The binder covers a surface made mostly of β-strands, with a patch of aromatic side chains flanked by acidic ones. This surface belongs to the target, a bacterial iron-sulfur cluster assembly accessory protein.

Target sequence: MSYAITLTEKAAEEFKQMQKEEKKEGYGIKFDIFPAGCSGFQYFMDFAKEADSSDETVESEGLKIFIPKESLPLVNDCKIDYIEDEDGFKIDNPNLTSGGGGCGSGGCGSCESGCGS

The starting design is a 93-residue minibinder: SNVLVIKVNGRTVVLRSDSRRALERFRRRIVDALRRRGVTNIVATLDPAGRELTIEFDDPNGRVRVSGFQHDGFLYQNILFGDGTARFFRVRQ

Predicted structure:
Amino acid sequence: MSYAITLTEKAAEEFKQMQKEEKKEGYGIKFDIFPAGCSGFQYFMDFAKEADSSDETVESEGLKIFIPKESLPLVNDCKIDYIEDEDGFKIDNPNLTSGGGGCGSGGCGSCESGCGS
Amino acid sequence: SNVLVIKVNGRTVVLRSDSRRALERFRRRIVDALRRRGVTNIVATLDPAGRELTIEFDDPNGRVRVSGFQHDGFLYQNILFGDGTARFFRVRQ
């Protein structure tokens, strides 16, 4: 299976600026997803000097992106953009467009105390 | 103190941090992101001590998820819209 994460030019520019501000020029971007509460997922992006042994590495816009192998089925083909008006990143994930949520059909109706406590 | 808030299909999210500045920045960014996606009746309230940001909004289809966590001096925030799109924020505490 071929793996791809696509950064827009704006997203790459913002990551490079953040790396400069944090004195992490040349680092890659760790990109991960995991369950968050009973009904959803949570993305994680941070700078890492090198990939873990359990990561796959892809490149986009001159940046290395490290993705845990176990997360690849859920984040493959994501597109990451930056929205200046929000000072934030936009993630488009084709793997979560239908039925890719965290909780099952009876989901989070009764799980206030169980989510993210 | 007699404010009646009636929420039809409403959702309440509470974000906690020791950094008032981080919560103030999240308040603006989260409200802007939710509004751009057509979410309505958004109320974001920071408690007087500046440690707890409460965000209330209409979510009639139950598809919007807001979550956050702290890691390595940063506060991370996610908004998932249920259609495969999300917003991601990372701010220094």
């Amino acid at each position: 299976m071929s793996y791809a994460i696509t950064l827009t030019e704006k997203a790459a520019e913002e990551f490079k600026q953040m790396q400069k501000e944090e004195k992490k020029e040349g680092y890659g971007i760790k990109f991960d997803i995991f369950p968050a509460g009973c009904s959803g997922f949570q993305y994680f992006m941070d700078f890492a000097k090198e990939a873990d042994s359990s990561d796959e590495t892809v490149e986009s816009e001159g940046l290395k992106i490290f993705i845990p192998k176990e997360s690849l089925p859920l984040v493959n083909d994501c597109k990451i953009d930056y929205i200046e008006d929000e000072d934030g990143f936009k993630i488009d994930n084709p793997n979560l467009t239908s039925g890719g949520g965290g909780c099952g059909s009876g989901g989070c109706g009764s799980c206030e105390s169980g989510c993210g406590s | 103190s007699n404010v009646l808030v009636i929420k039809v299909n409403g959702r309440t999210v509470v974000l906690r941090s020791d950094s008032r500045r981080a919560l103030e920045r999240f308040r603006r960014r989260i409200v802007d992101a939710l509004r751009r996606r057509g979410v309505t009746n958004i109320v974001a309230t920071l408690d007087p001590a500046g440690r707890e940001l409460t965000i209330e909004f209409d979510d009639p289809n139950g598809r919007v998820r807001v979550s956050g966590f702290q890691h390595d001096g940063f506060l991370y925030q996610n908004i998932l819209f249920g259609d495969g799109t999300a917003r991601f924020f990372r701010v220094r505490q």

The binder's strand 7 pairs with the target backbone at Phe89 and Ile91, strands 5 and 6 cover target Phe41 to Phe44, and helix 1 faces target Asp85 and Glu86. All structures and effects here come from computation, not experiment. Edits always refer to the binder, and each variant is compared with the working design, the best one up to that point.

## Variant 1: Leu80 and Arg90

With p.Leu80Phe/p.Arg90Leu, predicted affinity falls sharply. Binder Leu80 normally rests against target Phe41 and Tyr43, while Arg90 forms salt bridges with target Glu22 and Asp46. Leucine cannot pair with those acids, and phenylalanine may crowd the aromatic patch, but the variant has no reliable placement and the two effects cannot be separated.

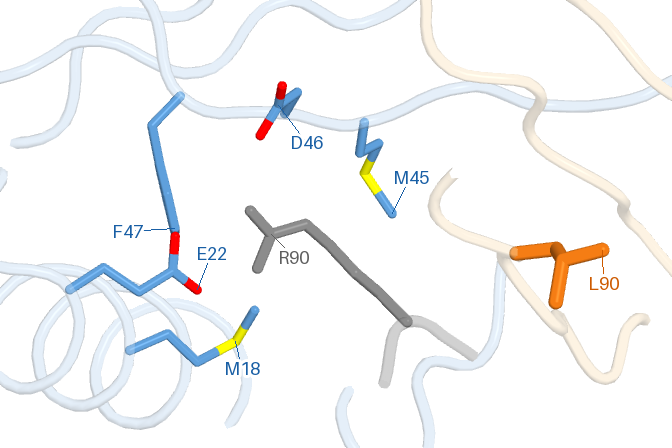
The p.Arg90Leu edit is overlaid on the earlier pose near target Glu22 and Asp46, with the old side chain gray, the new one orange and target residues blue. Throughout, dashed lines are the polar contacts of just the one model drawn; the discussion ignores those that don't recur across predictions.

## Variant 2: Leu80

At first look, p.Leu80Trp seems to hurt predicted binding. Leucine's packing against target Phe41 and Tyr43 gives way to glancing contact with Phe41 and Leu96. Tryptophan offers more nonpolar surface, but its rigid rings probably cannot settle where leucine fits.

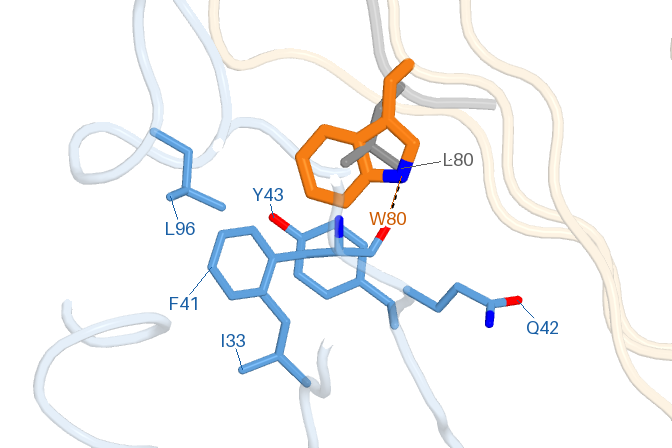
The p.Leu80Trp edit is shown with target Phe41, Tyr43 and Leu96.

## Variant 3: Arg87

There is reason to expect that p.Arg87Ile weakens binding. Arginine lies along target Ile83 and Lys90 and forms a salt bridge with Glu86. Isoleucine touches target Gly88 and Lys90 but lacks the reach and charge for that bridge, a likely source of the loss. Elsewhere, binder Tyr76 gains a hydrogen bond to target Asp46, and binder Phe74 leaves target Glu22.

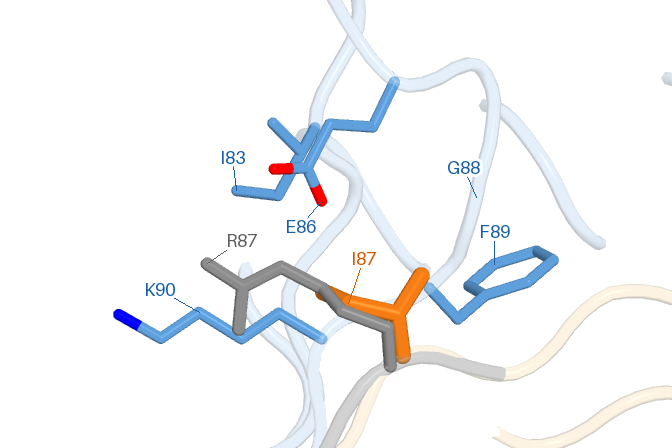
Target Ile83, Glu86 and Lys90 appear around p.Arg87Ile.

## Variant 4: Asp72

In the event of p.Asp72Ser, affinity is expected to drop steeply. Binder Asp72 sits in a loop near target Asp46, so removing its charge ought to relieve repulsion, yet no dependable complex emerges. The contacts do not explain this; perhaps the aspartate helps shape its own loop.

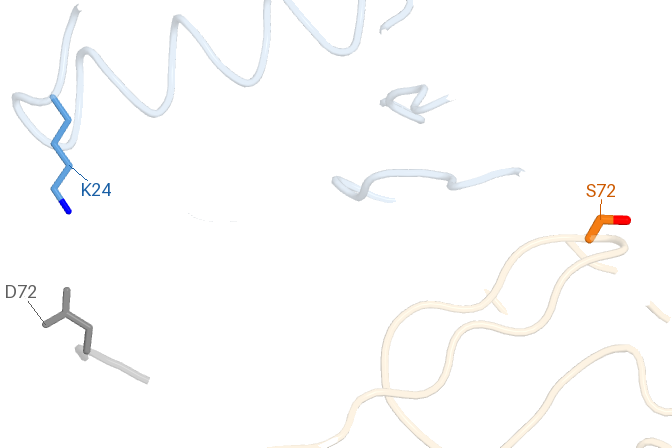
The p.Asp72Ser edit is overlaid on the earlier pose beside target Lys24.

## Variant 5: Asp32

A quick pass on p.Asp32Ala suggests that it helps predicted binding. The helix 1 aspartate only grazes target Asp85 and Glu86, whereas alanine sits against Glu86. Removing a negative charge beside these acids plausibly eases the approach. Binder Gly84 also gains a backbone hydrogen bond with target Leu96, and binder Arg87 gains packing with target Glu86, though binder Arg36 loses its packing with target Asp85. This variant becomes the working design.

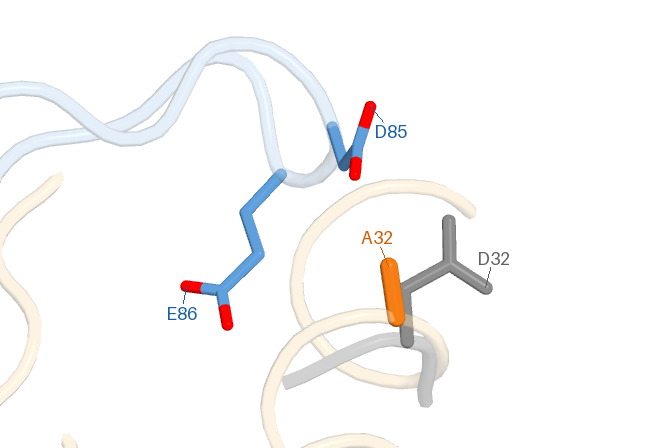
The p.Asp32Ala edit is shown with target Asp85 and Glu86.

## Variant 6: Lys7 and Gly50

We can expect p.Lys7Arg/p.Gly50Arg to make binding neither stronger nor weaker. Position 7 in strand 1 and position 50 in a loop make no lasting target contact before or after. A hydrogen bond appears between binder Arg65 and target Ser39 without evident benefit, and neither edit is kept.

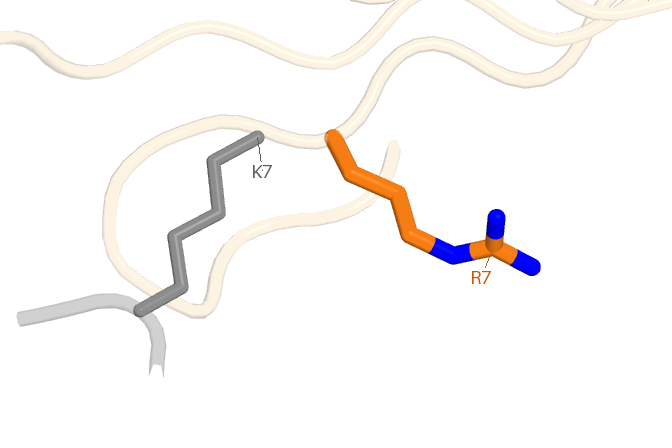
The p.Lys7Arg edit is shown with the old binder overlaid on the new pose and no target residue near enough to draw.

## Variant 7: Phe89 and Arg90

Given p.Phe89Ser/p.Arg90Lys, computed affinity decreases greatly. Binder Phe89 ordinarily covers target Asp87 and Gly88, and Arg90 bridges target Glu22 and Asp46. Serine gives up the ring, while lysine keeps the charge but lacks arginine's broad hydrogen-bonding group. Either could matter, and the new arrangement is too uncertain to interpret.

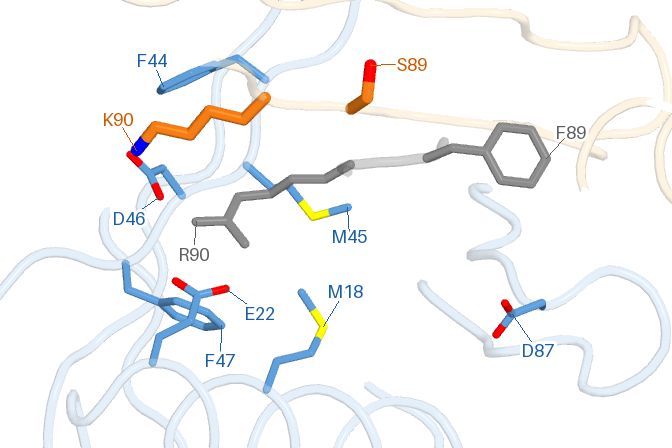
The p.Phe89Ser/p.Arg90Lys edits are overlaid on the earlier pose near target Glu22, Asp46 and Asp87.

## Variant 8: Phe26 and Gln70

On a first reading, p.Phe26Met/p.Gln70Ala seems to help predicted binding greatly. Neither position 26 in helix 1 nor position 70 in strand 5 consistently touches the target, before or after, so contacts do not account for the gain. The binder's own fold may be better supported, but neither edit can be credited alone. Both join p.Asp32Ala in the working design.

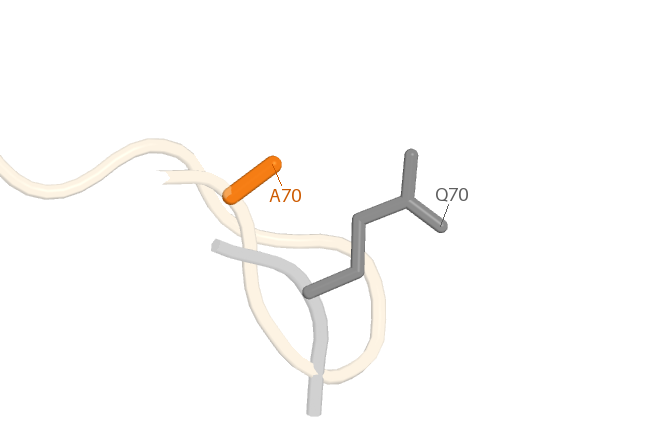
The p.Gln70Ala edit is shown with no target residue close enough to draw.

## Variant 9: Asn78 and Gly82

There is reason to expect much weaker binding from p.Asn78Lys/p.Gly82Tyr. Binder Asn78 fits against target Gln42 and Tyr43 and hydrogen-bonds to the Tyr43 backbone, while loop residue Gly82 brushes target Leu96, Thr97 and Gly99. The variant cannot be placed with confidence. Lysine may overshoot the hydrogen bond, or tyrosine may crowd the loop.

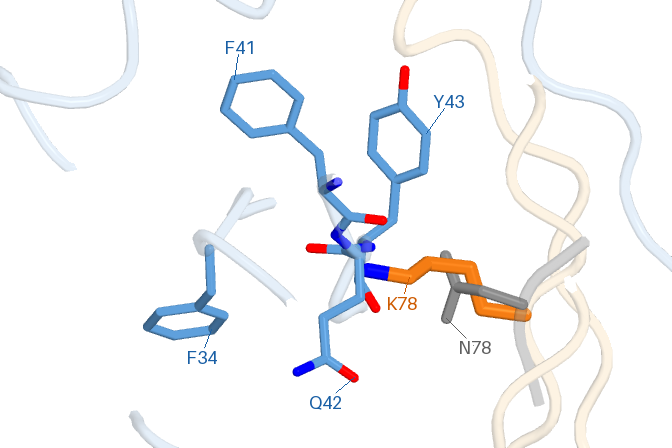
The p.Asn78Lys edit is overlaid on the earlier pose beside target Gln42 and Tyr43.

## Variant 10: Asn78 and Phe89

With p.Asn78Phe/p.Phe89Lys, affinity is predicted to fall a long way. The new contacts are unresolved, but a phenylalanine side chain cannot replace the amide's bond to the target Tyr43 backbone, and lysine removes the flat ring over target Asp87 and Gly88. Either loss could be responsible.

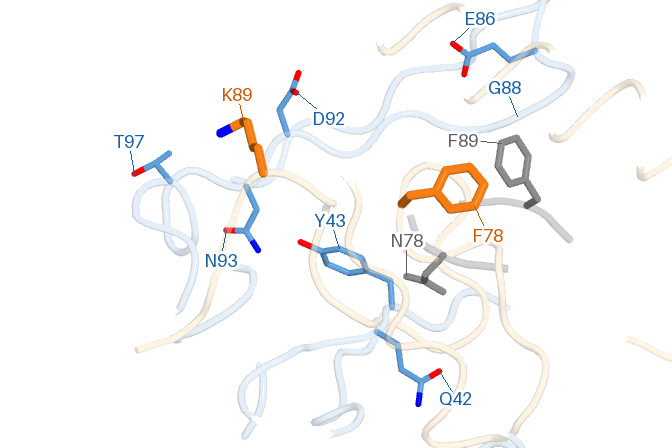
The p.Asn78Phe/p.Phe89Lys edits are overlaid on the earlier pose with target Gln42, Tyr43, Glu86 and Gly88.

## Variant 11: Tyr76

A quick check of p.Tyr76Val points to severe harm to modelled binding. The strand 6 tyrosine lies against target Phe44, and with valine no trustworthy pose is found. Valine generally suits strands, but it is probably too short to replace this contact between rings.

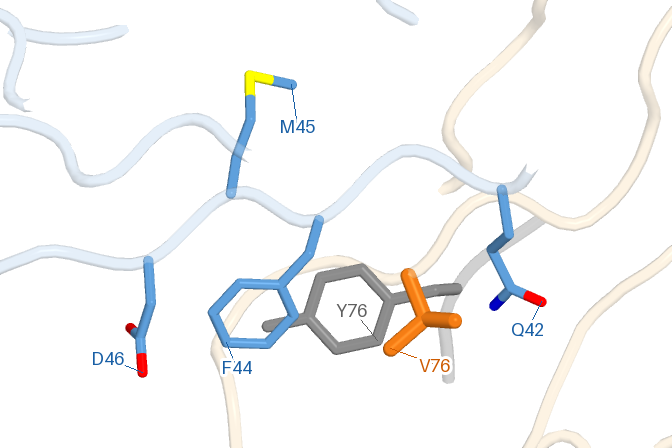
Target Gln42, Phe44 and Asp46 are drawn around p.Tyr76Val.

## Variant 12: Thr12 and Ala32

We can expect p.Thr12Arg/p.Ala32Arg to leave binding about the same. Binder position 12 stays off the interface. Arg32 trades alanine's packing against target Glu86 for a hydrogen bond to the Asp85 backbone and a salt bridge with Asp87. The cost of ordering a long side chain and stripping its water may cancel the benefit. The working design keeps Thr12 and Ala32.

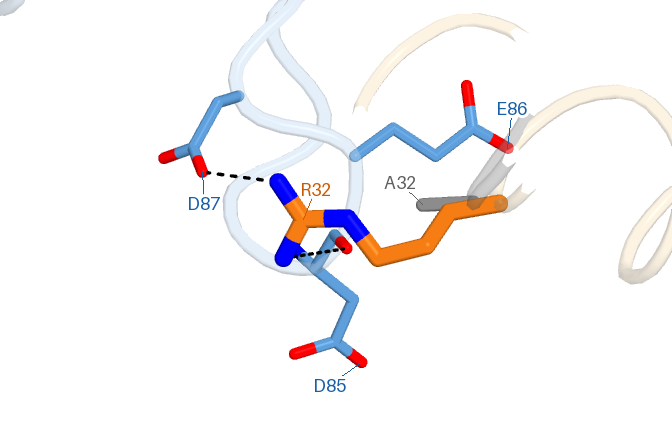
The p.Ala32Arg edit is shown with target Asp85, Glu86 and Asp87.

## Variant 13: Phe74 and Gly84

In the event of p.Phe74Ser/p.Gly84Asn, predicted affinity is far lower. In the working design, Phe74 leans on target Glu22, and Gly84 makes backbone hydrogen bonds with target Asn93 and Leu96. The variant has no well-defined binding mode, which could reflect the missing ring, a distorted loop or both.

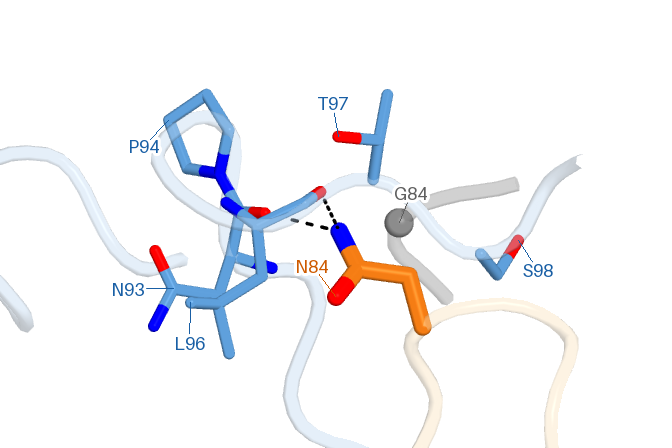
The p.Gly84Asn edit appears beside target Asn93 and Leu96.

## Variant 14: Ala33

At first look, p.Ala33Lys seems to hurt predicted binding badly. Like alanine, lysine touches target Glu86, but it forms no salt bridge. Binder Ala32, Arg36 and Leu80 lose packing with target Glu86, Ile83 and Tyr43 respectively, although binder Arg65 and Thr85 find new contacts. The extra bulk likely shifts the interface, despite an apparently suitable charge.

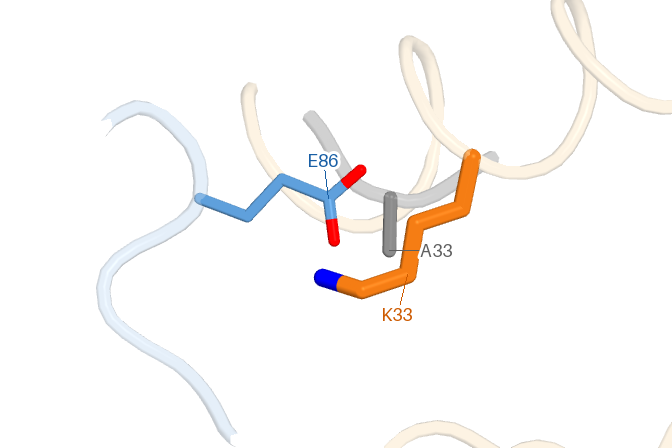
The p.Ala33Lys edit is shown with target Glu86.

## Variant 15: Thr12 and Tyr76

There are grounds to expect that p.Thr12Gln/p.Tyr76Trp weakens binding. Position 12 again makes no stable contact. Tryptophan extends tyrosine's coverage of target Phe44 to Met45 and Asp46, and binder Arg29 gains a salt bridge with target Asp87, but binder His71 loses target Phe44. The larger ring may displace its neighbour, though it is not tested alone.

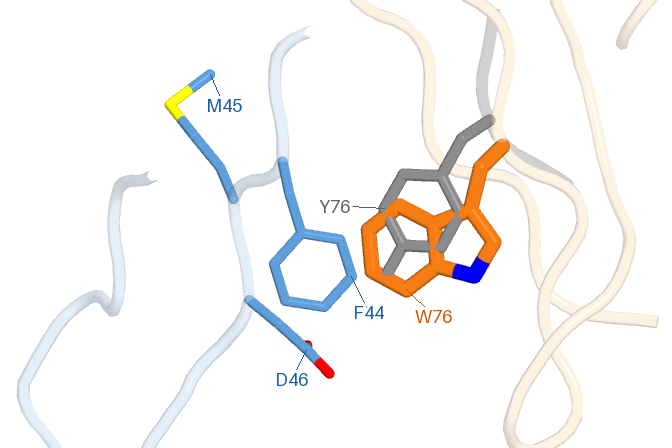
Target Phe44, Met45 and Asp46 appear around p.Tyr76Trp.

## Variant 16: Gly84

With p.Gly84Asn alone, computed affinity drops heavily. No credible pose remains to show the backbone bonds to target Asn93 and Leu96, so this edit is damaging even with binder Phe74 intact. The loop probably needs glycine's small size or backbone freedom.

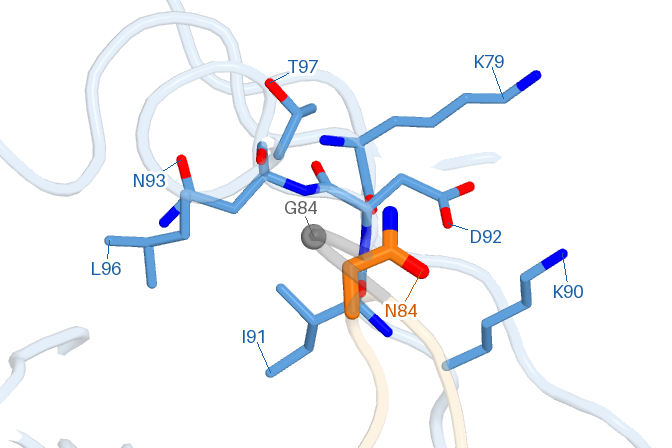
The p.Gly84Asn edit is overlaid on the earlier pose near target Asp92, Asn93 and Leu96.

## Variant 17: Arg87

A quick pass on p.Arg87Gln suggests a large loss of predicted binding. Glutamine keeps contact with target Lys90, but loses packing with Ile83 and Glu86 and swaps the Glu86 salt bridge for a hydrogen bond. Binder Leu80 also leaves target Tyr43, and new contacts from binder Arg29 and Thr85 do not compensate. Together with the isoleucine result, this suggests a need for arginine's length and charge.

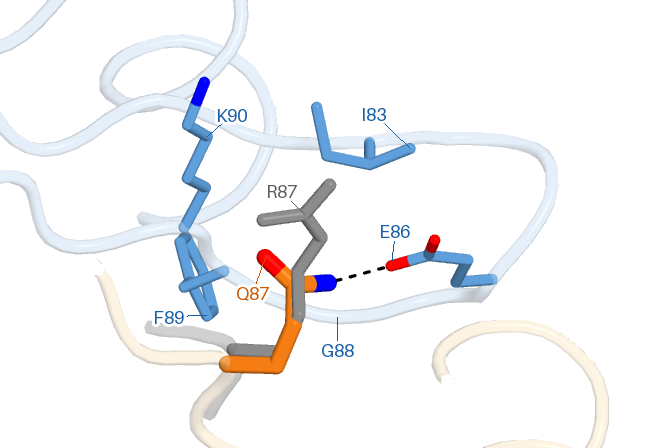
The p.Arg87Gln edit is shown with target Ile83, Glu86 and Lys90.

## Variant 18: Phe74 and Asp83

There is reason to expect that p.Phe74Asn/p.Asp83Asn makes binding much weaker. Binder Phe74 had rested on target Glu22, while Asp83 only skimmed target Leu96 and Thr97; the new contacts cannot be assigned. Suspicion again falls on the lost ring, but Phe74 is never edited alone, and Asp83 may support its loop.

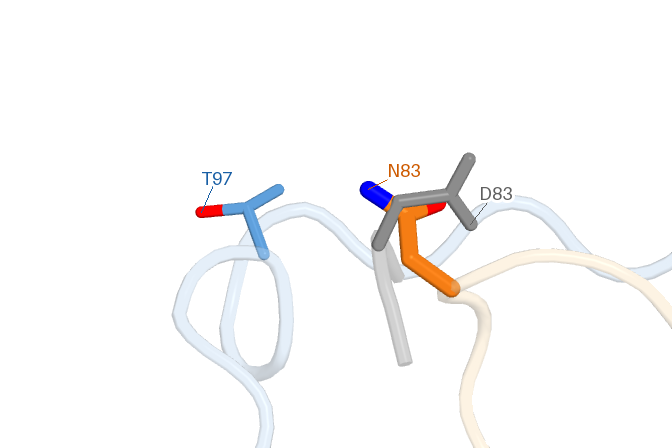
The p.Asp83Asn edit is overlaid on the earlier pose beside target Thr97.

## Variant 19: Val14 and Leu80

Given p.Val14Asn/p.Leu80Met, affinity is expected to stay put. Position 14 in strand 2 remains off the interface, and methionine meets target Phe41 and Tyr43 as leucine does. A flexible nonpolar chain of similar size apparently fits where tryptophan does not. Neither edit is carried forward.

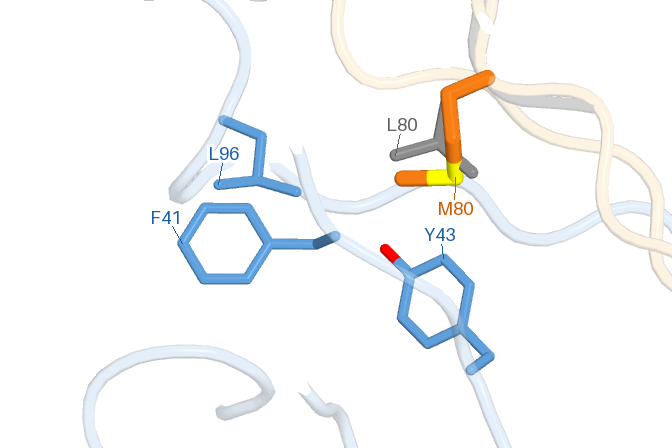
Target Phe41, Tyr43 and Leu96 are drawn around p.Leu80Met.

## What the predictions favor

The best design overall is variant 8, which carries p.Phe26Met/p.Asp32Ala/p.Gln70Ala relative to the start. Its interface is modelled with confidence, and its predicted binding is far better than that of the starting design.

Final sequence: SNVLVIKVNGRTVVLRSDSRRALERMRRRIVAALRRRGVTNIVATLDPAGRELTIEFDDPNGRVRVSGFAHDGFLYQNILFGDGTARFFRVRQ

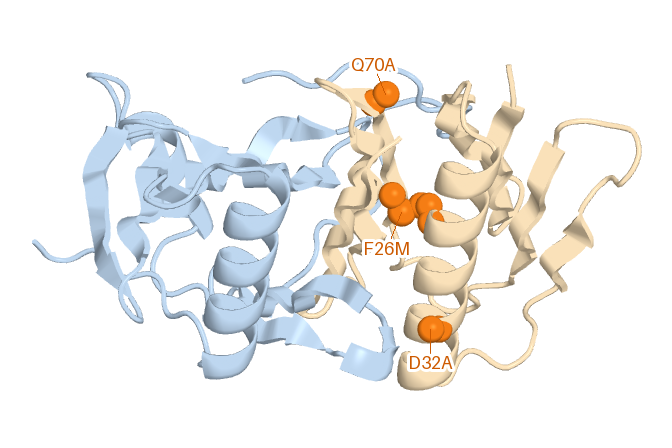
The whole final complex is shown with the target pale blue, the binder pale orange and the side chains that differ from the start as orange spheres.

The predictions favor a binder that pairs backbones with the target and covers its aromatic patch. Binder Ala86 and Phe88 provide the pairing with target Ile91 and Phe89, though neither is varied here, and glycine at position 84 continues it into the loop. Over target Phe41 to Phe44, fit seems to count for more than bulk: tyrosine is favored at binder position 76, and leucine or methionine at 80. Binder Phe74, Asn78, Phe89 and Arg90 also look worth keeping for their rings, hydrogen bond and salt bridges, although that evidence comes only from paired edits.

Opposite the target's acidic stretch from Asp85 to Asp87, the predictions favor arginine at binder position 87, a small alanine at 33, and alanine or arginine over aspartate at 32. They also favor keeping binder Asp72, and Met26 with Ala70 as a pair, for reasons the contacts leave open. They argue against tryptophan at 80 and possibly at 76, a short side chain at 76, lysine at 33, a neutral residue at 87, and asparagine in place of Gly84.